Sequence changes in a minibinder against a bacterial PIN domain nuclease

The target is a PIN domain nuclease from Bacteria.

Target sequence: MIAVDTNVIVRFLTRDDEAQYLKAYRIFAESALLFIPTTVILETEWVLRFSYRFPSDRIGYALSGLLGLTNVMTENKAAVFNALAWHQQGMDFADALHLACSSSANEFVSFDKKLINKAIGLNVDIKLIDPSTLPRRWINNSSKSSIPYCL
Starting binder, a 71-residue minibinder and the first template: MSLKEKITELERLAEKYQRDGSLSEADKARVRELHMVISFELVAEGGSEETKEVSKRFNRYFPTFLQILAQ

The predicted pose of the binder on its target:
Amino acid sequence: MIAVDTNVIVRFLTRDDEAQYLKAYRIFAESALLFIPTTVILETEWVLRFSYRFPSDRIGYALSGLLGLTNVMTENKAAVFNALAWHQQGMDFADALHLACSSSANEFVSFDKKLINKAIGLNVDIKLIDPSTLPRRWINNSSKSSIPYCL
Amino acid sequence: MSLKEKITELERLAEKYQRDGSLSEADKARVRELHMVISFELVAEGGSEETKEVSKRFNRYFPTFLQILAQ
């Protein structure tokens, strides 16, 4: 099993460099198993959006097609597919992926009101917490944190 | 098999999933194959007149395809 980086994937998806595309195509076509880390999937979305100006639906096709390959693995393929579904419905991909990868948590905390409102609107199955709604009286809990309170 | 025939079959499988709540392993494998092939054609050929109708049909069921693929 081999792992591939973002640049290999971008050459494969865009074919903007013919010589490197042919090499990337061989890697995808001839390898028994390919691993793409979730961090590389996230970076690939950003590169396609920012550097290649792909519209969101084309990015969705590219990433879902890539993860649909039978020889491609990632840490949590189901989470990435859930994130792609929310992304298709208008959620920022990084936000969608963070939420989809948080299934071990009961609650997701964010200062980002746009993220929270979008996730609520899409009925994302995790409790969303805006810290501005937290009680001011944390001090009624007399437990001290082990985290240093410093600058 | 033409792109229009591929999307027609993929839609039928998506509708079967929506109706039944599940697919056989053979049907899931077929969805995976068709979804992959159509996705890459839309990446490569996006914006052409031929692919615009296929793109609309594909987008209609895209969340359903991803639910099936997540299994």

The structures and binding effects described here all come from computation; none was measured in a laboratory.

1. The F62A + A70Q variant of the binder was predicted to lose affinity. Both positions are on the binder's third helix. Phe62 had packed against the target's Ser64 and Gln88, and Ala62 kept only Gln88. At the other site, Ala70 had touched the target's Ala78, whereas Gln70 packed on Phe81 and Asn82 and hydrogen-bonded to Asn82. The hydrogen bond from the binder's His35 to Ser64 also disappeared. The lost aromatic bulk at 62 may have cost more than the new polar contact returned, but the two replacements were not separated. The starting design remained the template.

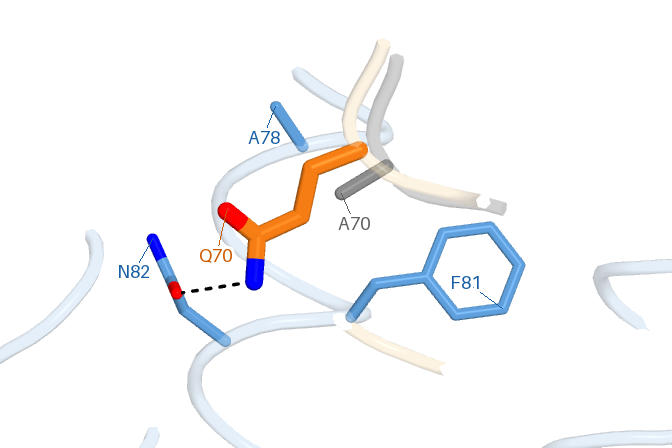
Close-up of A70Q, with the old side chain in gray, the new one in orange and the target's Ala78, Phe81 and Asn82 in blue. Throughout, dashed lines are the polar contacts of just the one model drawn; a bond that most other predictions lack is treated as absent in the text.

2. As for H35N + L66F, the binder was predicted to end up binding far worse. His35, on the second helix, had both packed on and hydrogen-bonded to the target's Ser64; Asn35 kept only the hydrogen bond. Leu66, on the third helix, had sat against Phe81, Leu84 and Ala85. Phe66 held all of these and added Ser64. Nearby, Asn59 lost its backbone hydrogen bond to Gln88, and Phe62 lost Ser64. Perhaps the larger ring at 66 crowded its neighbors, though the pair leaves the cause open. The template did not change.

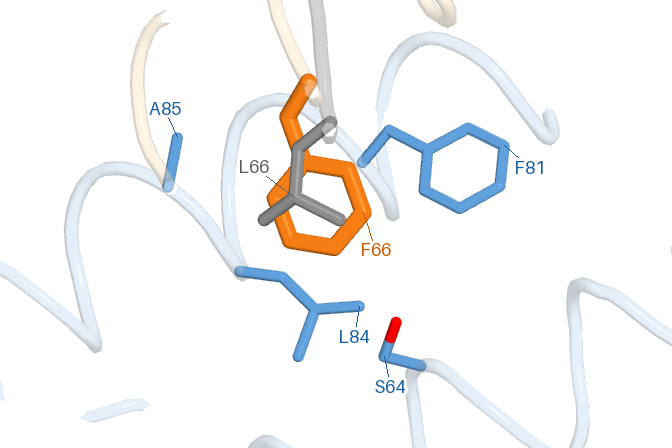
Close-up of L66F beside the target's Ser64, Phe81, Leu84 and Ala85.

3. Predicted binding with M36W + F40S worsened by a large margin. Both residues are on the second helix. Met36 had packed on the target's Leu69, and Phe40 had filled a patch made by Phe12, Gly65, Leu66 and Leu69. In the new model the whole binder moved: Trp36 lay against Tyr61, Ser64, Phe81, Leu84, Ala85 and Gln88, while Ser40 touched only Phe81. Serine is too small and polar to replace phenylalanine on a greasy patch, which may be part of the reason, but the bulky tryptophan could equally have driven the shift. The template stayed as it was.

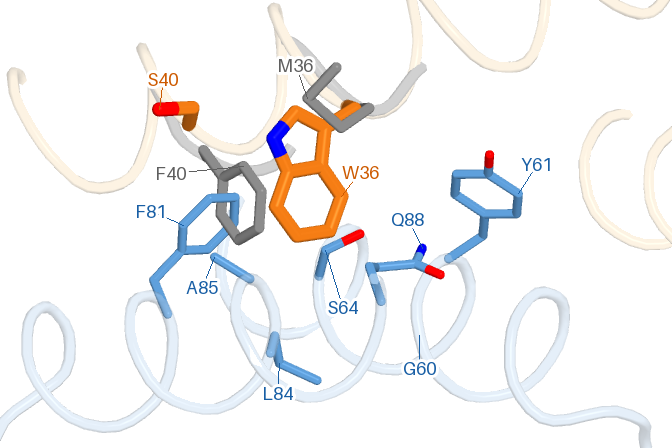
Close-up of M36W + F40S, with the old binder laid onto the new pose and the target's Gly60, Tyr61, Ser64, Phe81, Leu84, Ala85 and Gln88 shown.

4. Against the target, the L42F form was predicted to perform far worse than the template. Leu42 is on the second helix, where it packed on the target's Tyr61. Phe42 still packed there, so the direct contact does not explain the drop. The one recorded loss was elsewhere, in the hydrogen bond between the binder's His35 and Ser64. The larger ring may fit poorly in this spot, but that is only an inference. Leu42 was kept.

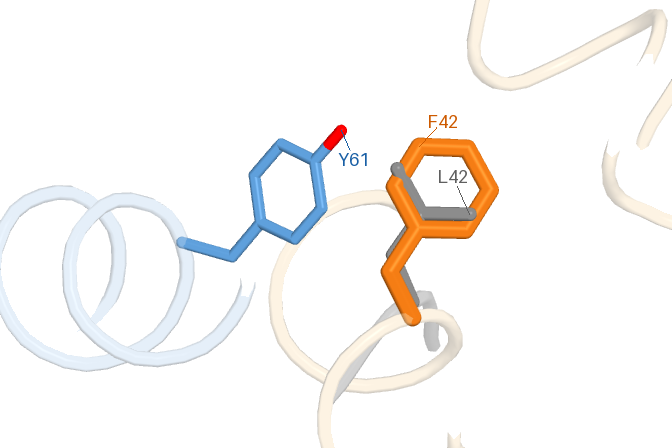
Close-up of L42F beside the target's Tyr61.

5. Modeling suggested that, upon G46P, the binder gained affinity for the target. Gly46 is in the loop after the second helix and had no steady contact with the target. Pro46 packed on the target's Arg58. Proline is also much less flexible than glycine, so a stiffer loop may have helped along with the added contact. This design became the new template, and P46 was carried forward.

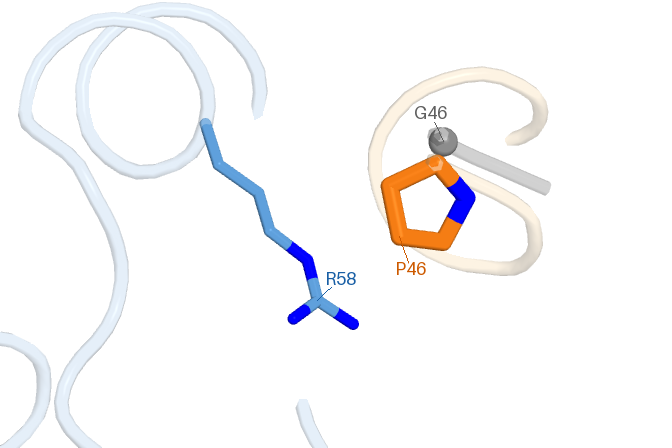
Close-up of G46P beside the target's Arg58.

6. Design F40Y + L42R, binder against the target: a large predicted regression from the template. Phe40 had been packing on the target's Phe12, Gly65, Leu66 and Leu69, and Leu42 on Tyr61. With both replaced, the model no longer placed the binder reliably, so no new contacts can be read from it. A charged arginine in place of a greasy leucine is a plausible culprit, but the tyrosine was changed in at the same time. The template, with P46, was retained.

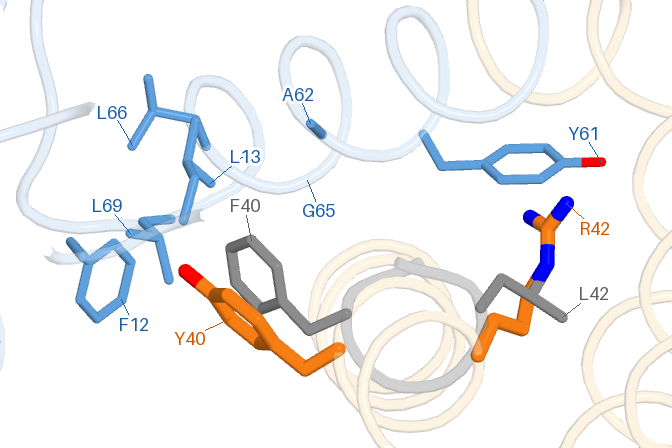
Close-up of F40Y + L42R, with the variant laid onto the earlier design's pose near the target's Phe12, Leu13, Tyr61, Ala62, Gly65, Leu66 and Leu69.

7. The L42I variant of the binder was predicted to lose a great deal of affinity. Ile42 still packed on the target's Tyr61, as Leu42 had. Phe40 gained Leu13 and Phe62 gained Tyr61, but Asn59 lost both its packing on Tyr61 and its backbone hydrogen bond to Gln88, and Ala70 lost Ala78. Leucine and isoleucine are equally greasy and differ only in shape, so this position seems sensitive to more than polarity. Leu42 stayed in the template.

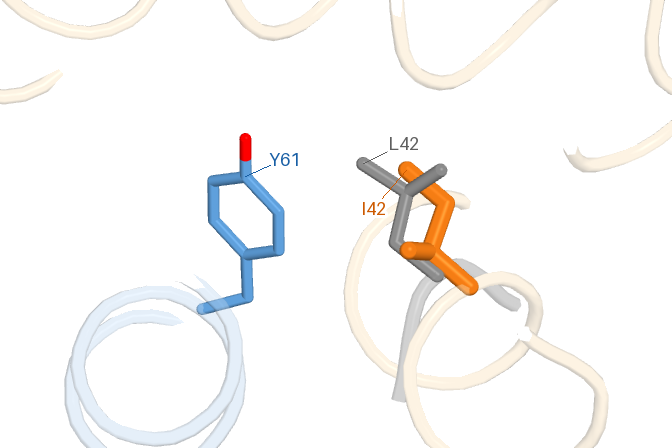
Close-up of L42I beside the target's Tyr61.

8. As for L42E, the binder was predicted to end up binding far worse. Glu42 also remained against the target's Tyr61. Around it, Arg32 picked up Gly68, Met36 picked up Gly65 and Phe62 picked up Tyr61, while Asn59 again lost its packing on Tyr61 and its backbone hydrogen bond to Gln88. Ala70 let go of Phe81. A negative charge is a poor stand-in for a greasy side chain, which may have added to the penalty. The template was unchanged.

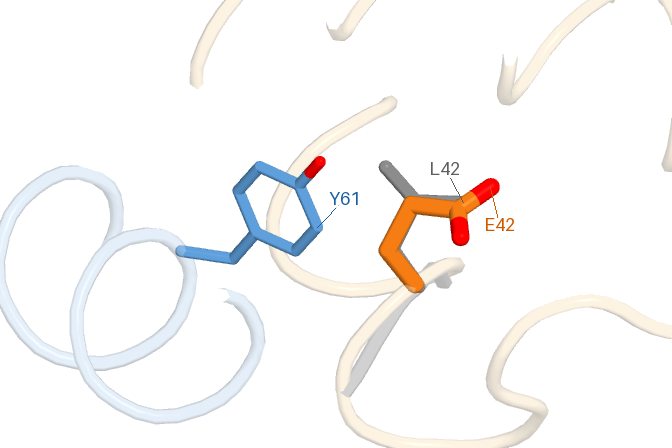
Close-up of L42E beside the target's Tyr61.

9. Predicted binding with H35F + F62L worsened by a large margin. Phe35 still packed on the target's Ser64 but could not make the hydrogen bond that His35 had made. Leu62 kept Gln88 and lost the contacts Phe62 had with Gly60 and Ser64. Ser39 exchanged Tyr61 for Ser64, and Asn59 lost its backbone hydrogen bond to Gln88. Leucine is greasy but lacks the flat ring of phenylalanine, which may matter at 62; the share due to each replacement is unknown. Neither was carried forward.

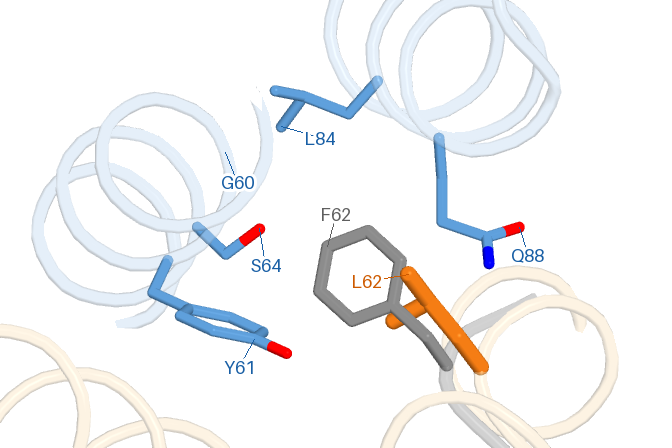
Close-up of F62L beside the target's Gly60, Tyr61, Ser64, Leu84 and Gln88.

10. Against the target, the F62D form was predicted to perform worse than the template. This replacement was made alone. Asp62 touched only the target's Gln88, where Phe62 had also covered Gly60 and Ser64. His35 lost all contact with Ser64, although Met36 gained Gly65 and Gly68, and Pro63 gained Gln89. A small charged side chain cannot supply the aromatic surface that was removed, which probably explains at least part of the loss. Phe62 was kept.

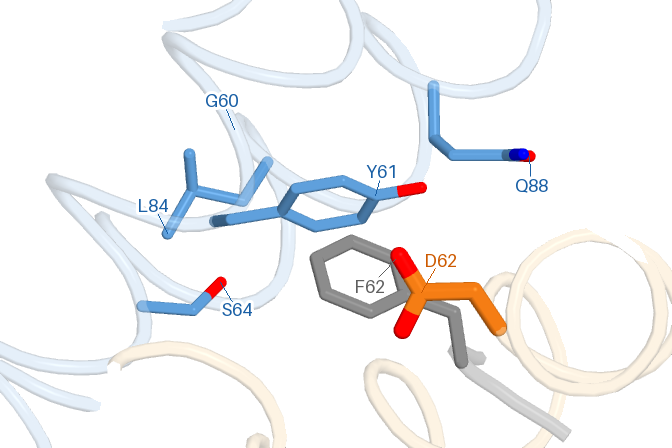
Close-up of F62D beside the target's Gly60, Tyr61, Ser64, Leu84 and Gln88.

11. Modeling suggested that, upon H35T + A44F, the binder gained affinity for the target. His35 had packed on and hydrogen-bonded to the target's Ser64, and Thr35 made no steady contact. Ser39, one turn along the same helix, now hydrogen-bonded to Ser64 instead. Ala44, near the end of that helix, had been idle; Phe44 packed on Phe12 and Leu13. Met36 also gained Gly65 and Gly68, while Pro46 lost Arg58 and Asn59 lost its backbone hydrogen bond to Gln88. The new greasy contact may have helped, but the pair does not show which replacement mattered. Both entered the new template.

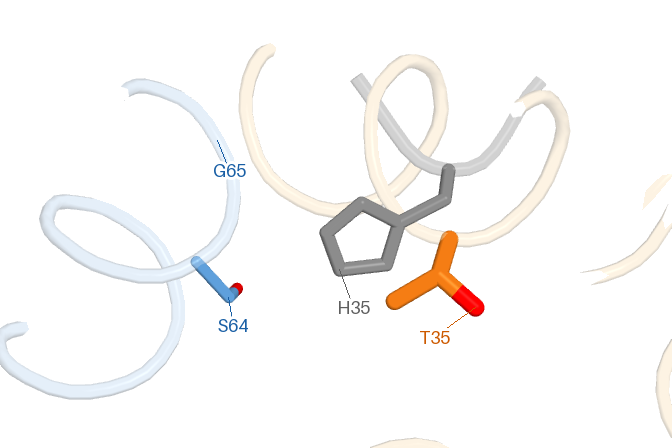
Close-up of H35T beside the target's Ser64 and Gly65.

12. Design F44I + N59Q, binder against the target: a large predicted regression from the template. Ile44 lost the contacts Phe44 had made with the target's Phe12 and Leu13. On the third helix, Asn59 had hydrogen-bonded to Asp57 and Tyr61; Gln59 kept Tyr61, lost Asp57 and added Gln88. Glutamine carries the same polar group on a longer chain, so the extra length may have disturbed a close fit, though either replacement could be responsible. The template held.

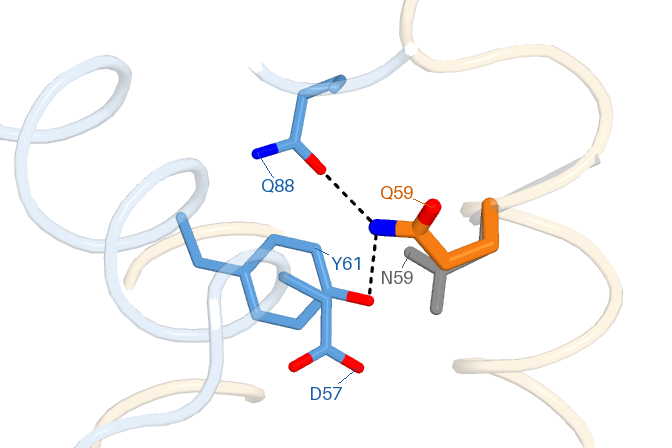
Close-up of N59Q beside the target's Asp57, Tyr61 and Gln88.

13. The S39Q + P63L variant of the binder was predicted to lose a great deal of affinity. Ser39 had packed on the target's Tyr61 and hydrogen-bonded to Ser64, and Pro63 had packed on Gln89. The model gave no dependable placement for the variant, so its contacts are unknown. Glutamine is much bulkier than serine and may not fit so near the target, but the change at 63 confounds that reading. Ser39 and Pro63 were kept.

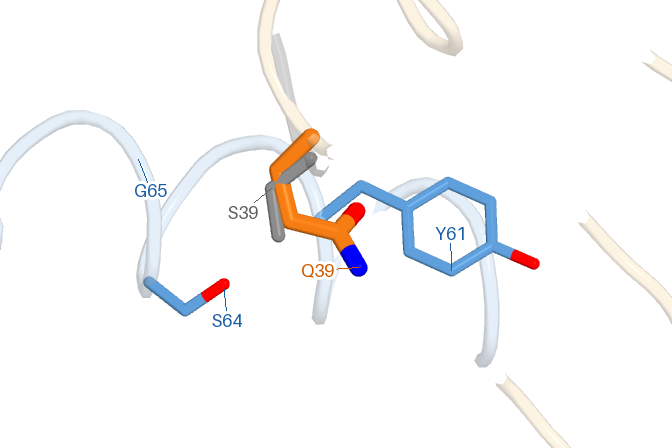
Close-up of S39Q, with the variant laid onto the earlier design's pose near the target's Tyr61, Ser64 and Gly65.

14. As for M36V + L66M, the binder was predicted to end up binding better. Val36 kept the target's Gly68 and gave up Gly65. Met66 kept Phe81, Leu84 and Ala85, and exchanged Gln88 for Ser64. Asn59 regained its backbone hydrogen bond to Gln88 but lost the one to Asp57, and Arg32 gained Gly68. Both new side chains are still greasy, and methionine is flexible, which may have eased the packing at 66. The gain belongs to the pair, and both replacements entered the new template.

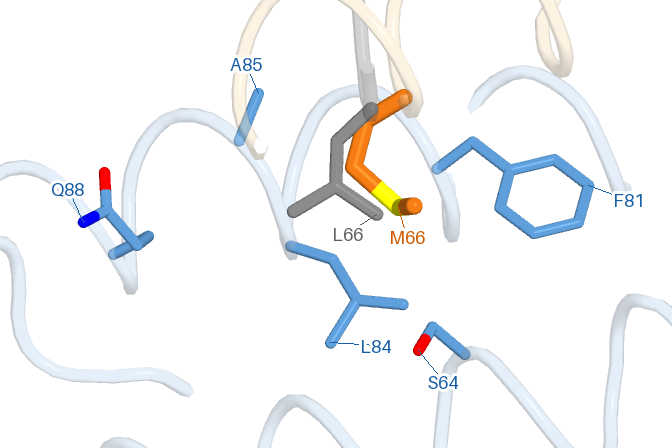
Close-up of L66M beside the target's Ser64, Phe81, Leu84, Ala85 and Gln88.

15. Predicted binding with F44A held about level. Phe44 had packed on the target's Phe12 and Leu13, and Ala44 reached neither. Losing those contacts at almost no predicted cost implies that they added little in this template. It also weakens the case for A44F as the source of the earlier gain, though the surroundings had changed since then. With no improvement, the template kept Phe44.

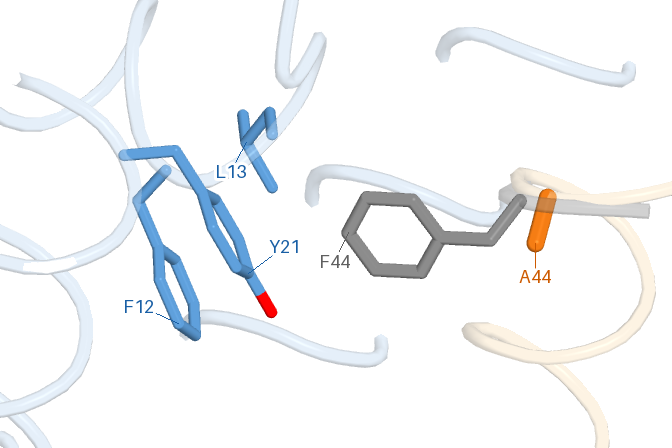
Close-up of F44A beside the target's Phe12, Leu13 and Tyr21.

16. Against the target, the F40Y + A70N form was predicted to perform worse than the template. Tyr40 kept the target's Phe12 and Gly65 but lost Leu69. Asn70 still packed on Ala78 and gained a hydrogen bond to Asn82. Tyrosine's added hydroxyl is polar and may sit badly near this greasy patch, but the asparagine may also have contributed. Phe40 and Ala70 remained.

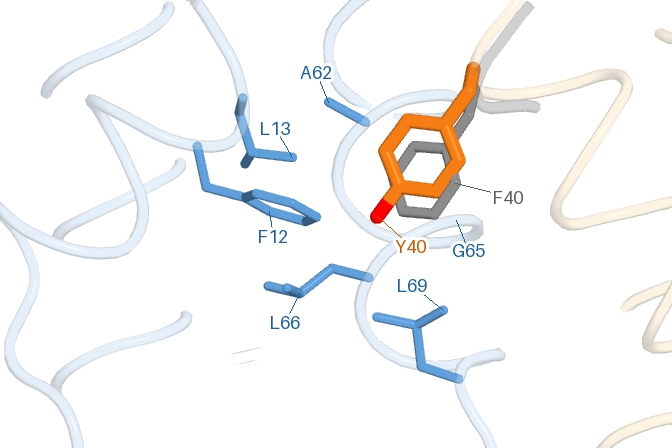
Close-up of F40Y beside the target's Phe12, Leu13, Ala62, Gly65, Leu66 and Leu69.

17. Modeling suggested that, upon V43R + L69M, the binder lost much of its affinity for the target. Val43 had packed on the target's Tyr61 and Ala62, with its backbone hydrogen-bonded to Arg58; Leu69 had packed on Phe81. The variant could not be placed with confidence. Arginine at 43 would bring a positive charge close to the target's own Arg58, a likely problem, though L69M was not tested apart from it. The template was unchanged.

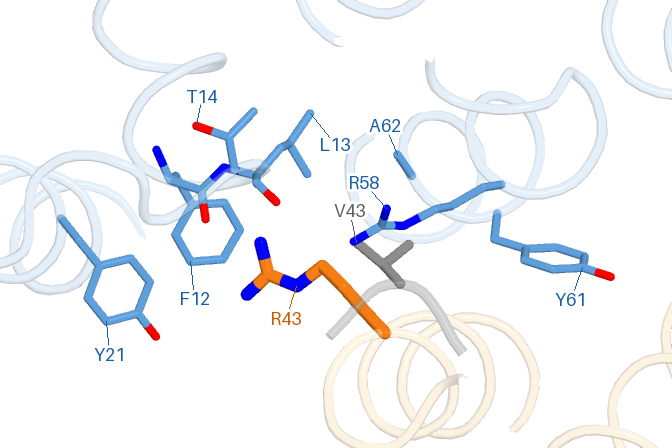
Close-up of V43R, with the variant laid onto the earlier design's pose near the target's Phe12, Leu13, Thr14, Tyr21, Arg58, Tyr61 and Ala62.

The overall best was the design from paragraph 14, which carries H35T + M36V + A44F + G46P + L66M and was predicted to bind far better than the starting binder.

Final binder: MSLKEKITELERLAEKYQRDGSLSEADKARVRELTVVISFELVFEPGSEETKEVSKRFNRYFPTFMQILAQ

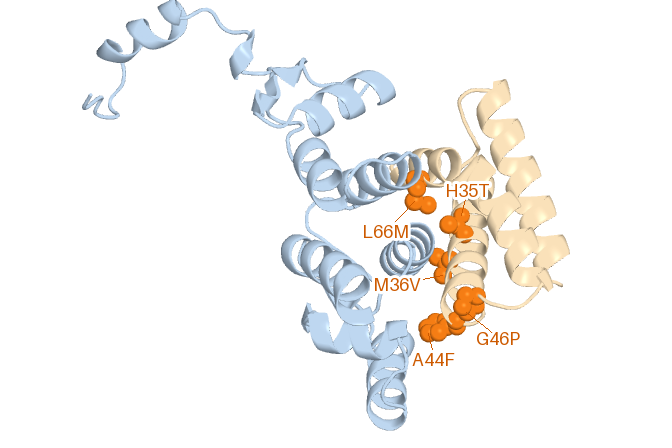
The whole final complex, with the target in pale blue, the binder in pale orange and the side chains that differ from the start as orange spheres.

What this target wants from a binder, as far as these predictions go, is two helices presenting mostly greasy side chains, with a few small polar ones among them.

On the second helix, the predictions favor leucine at 42 most clearly: phenylalanine, isoleucine and glutamate each failed there alone, even though all still touched Tyr61. Phenylalanine at 40 suits the patch around Phe12, Gly65 and Leu69, and designs with serine or tyrosine there did worse, always alongside another replacement. Keeping Ser39 and Val43 looks prudent, with the same doubt. Position 36 accepted valine in a winning pair, while tryptophan appeared in a design that shifted. Position 44 can be phenylalanine or alanine with little predicted difference.

On the third helix, 62 favors phenylalanine. Aspartate lost alone, and alanine and leucine lost in pairs. Position 66 favors a flexible greasy side chain such as methionine, and Asn59 is best left alone. At 70, the designs with glutamine or asparagine lost despite new hydrogen bonds to Asn82, so an added polar contact is no guarantee of a gain. In the loop, proline at 46 is the only single replacement that was predicted to help.

The main things to avoid are changes at 42, loss of the aromatic ring at 62, and charge placed among the greasy contacts.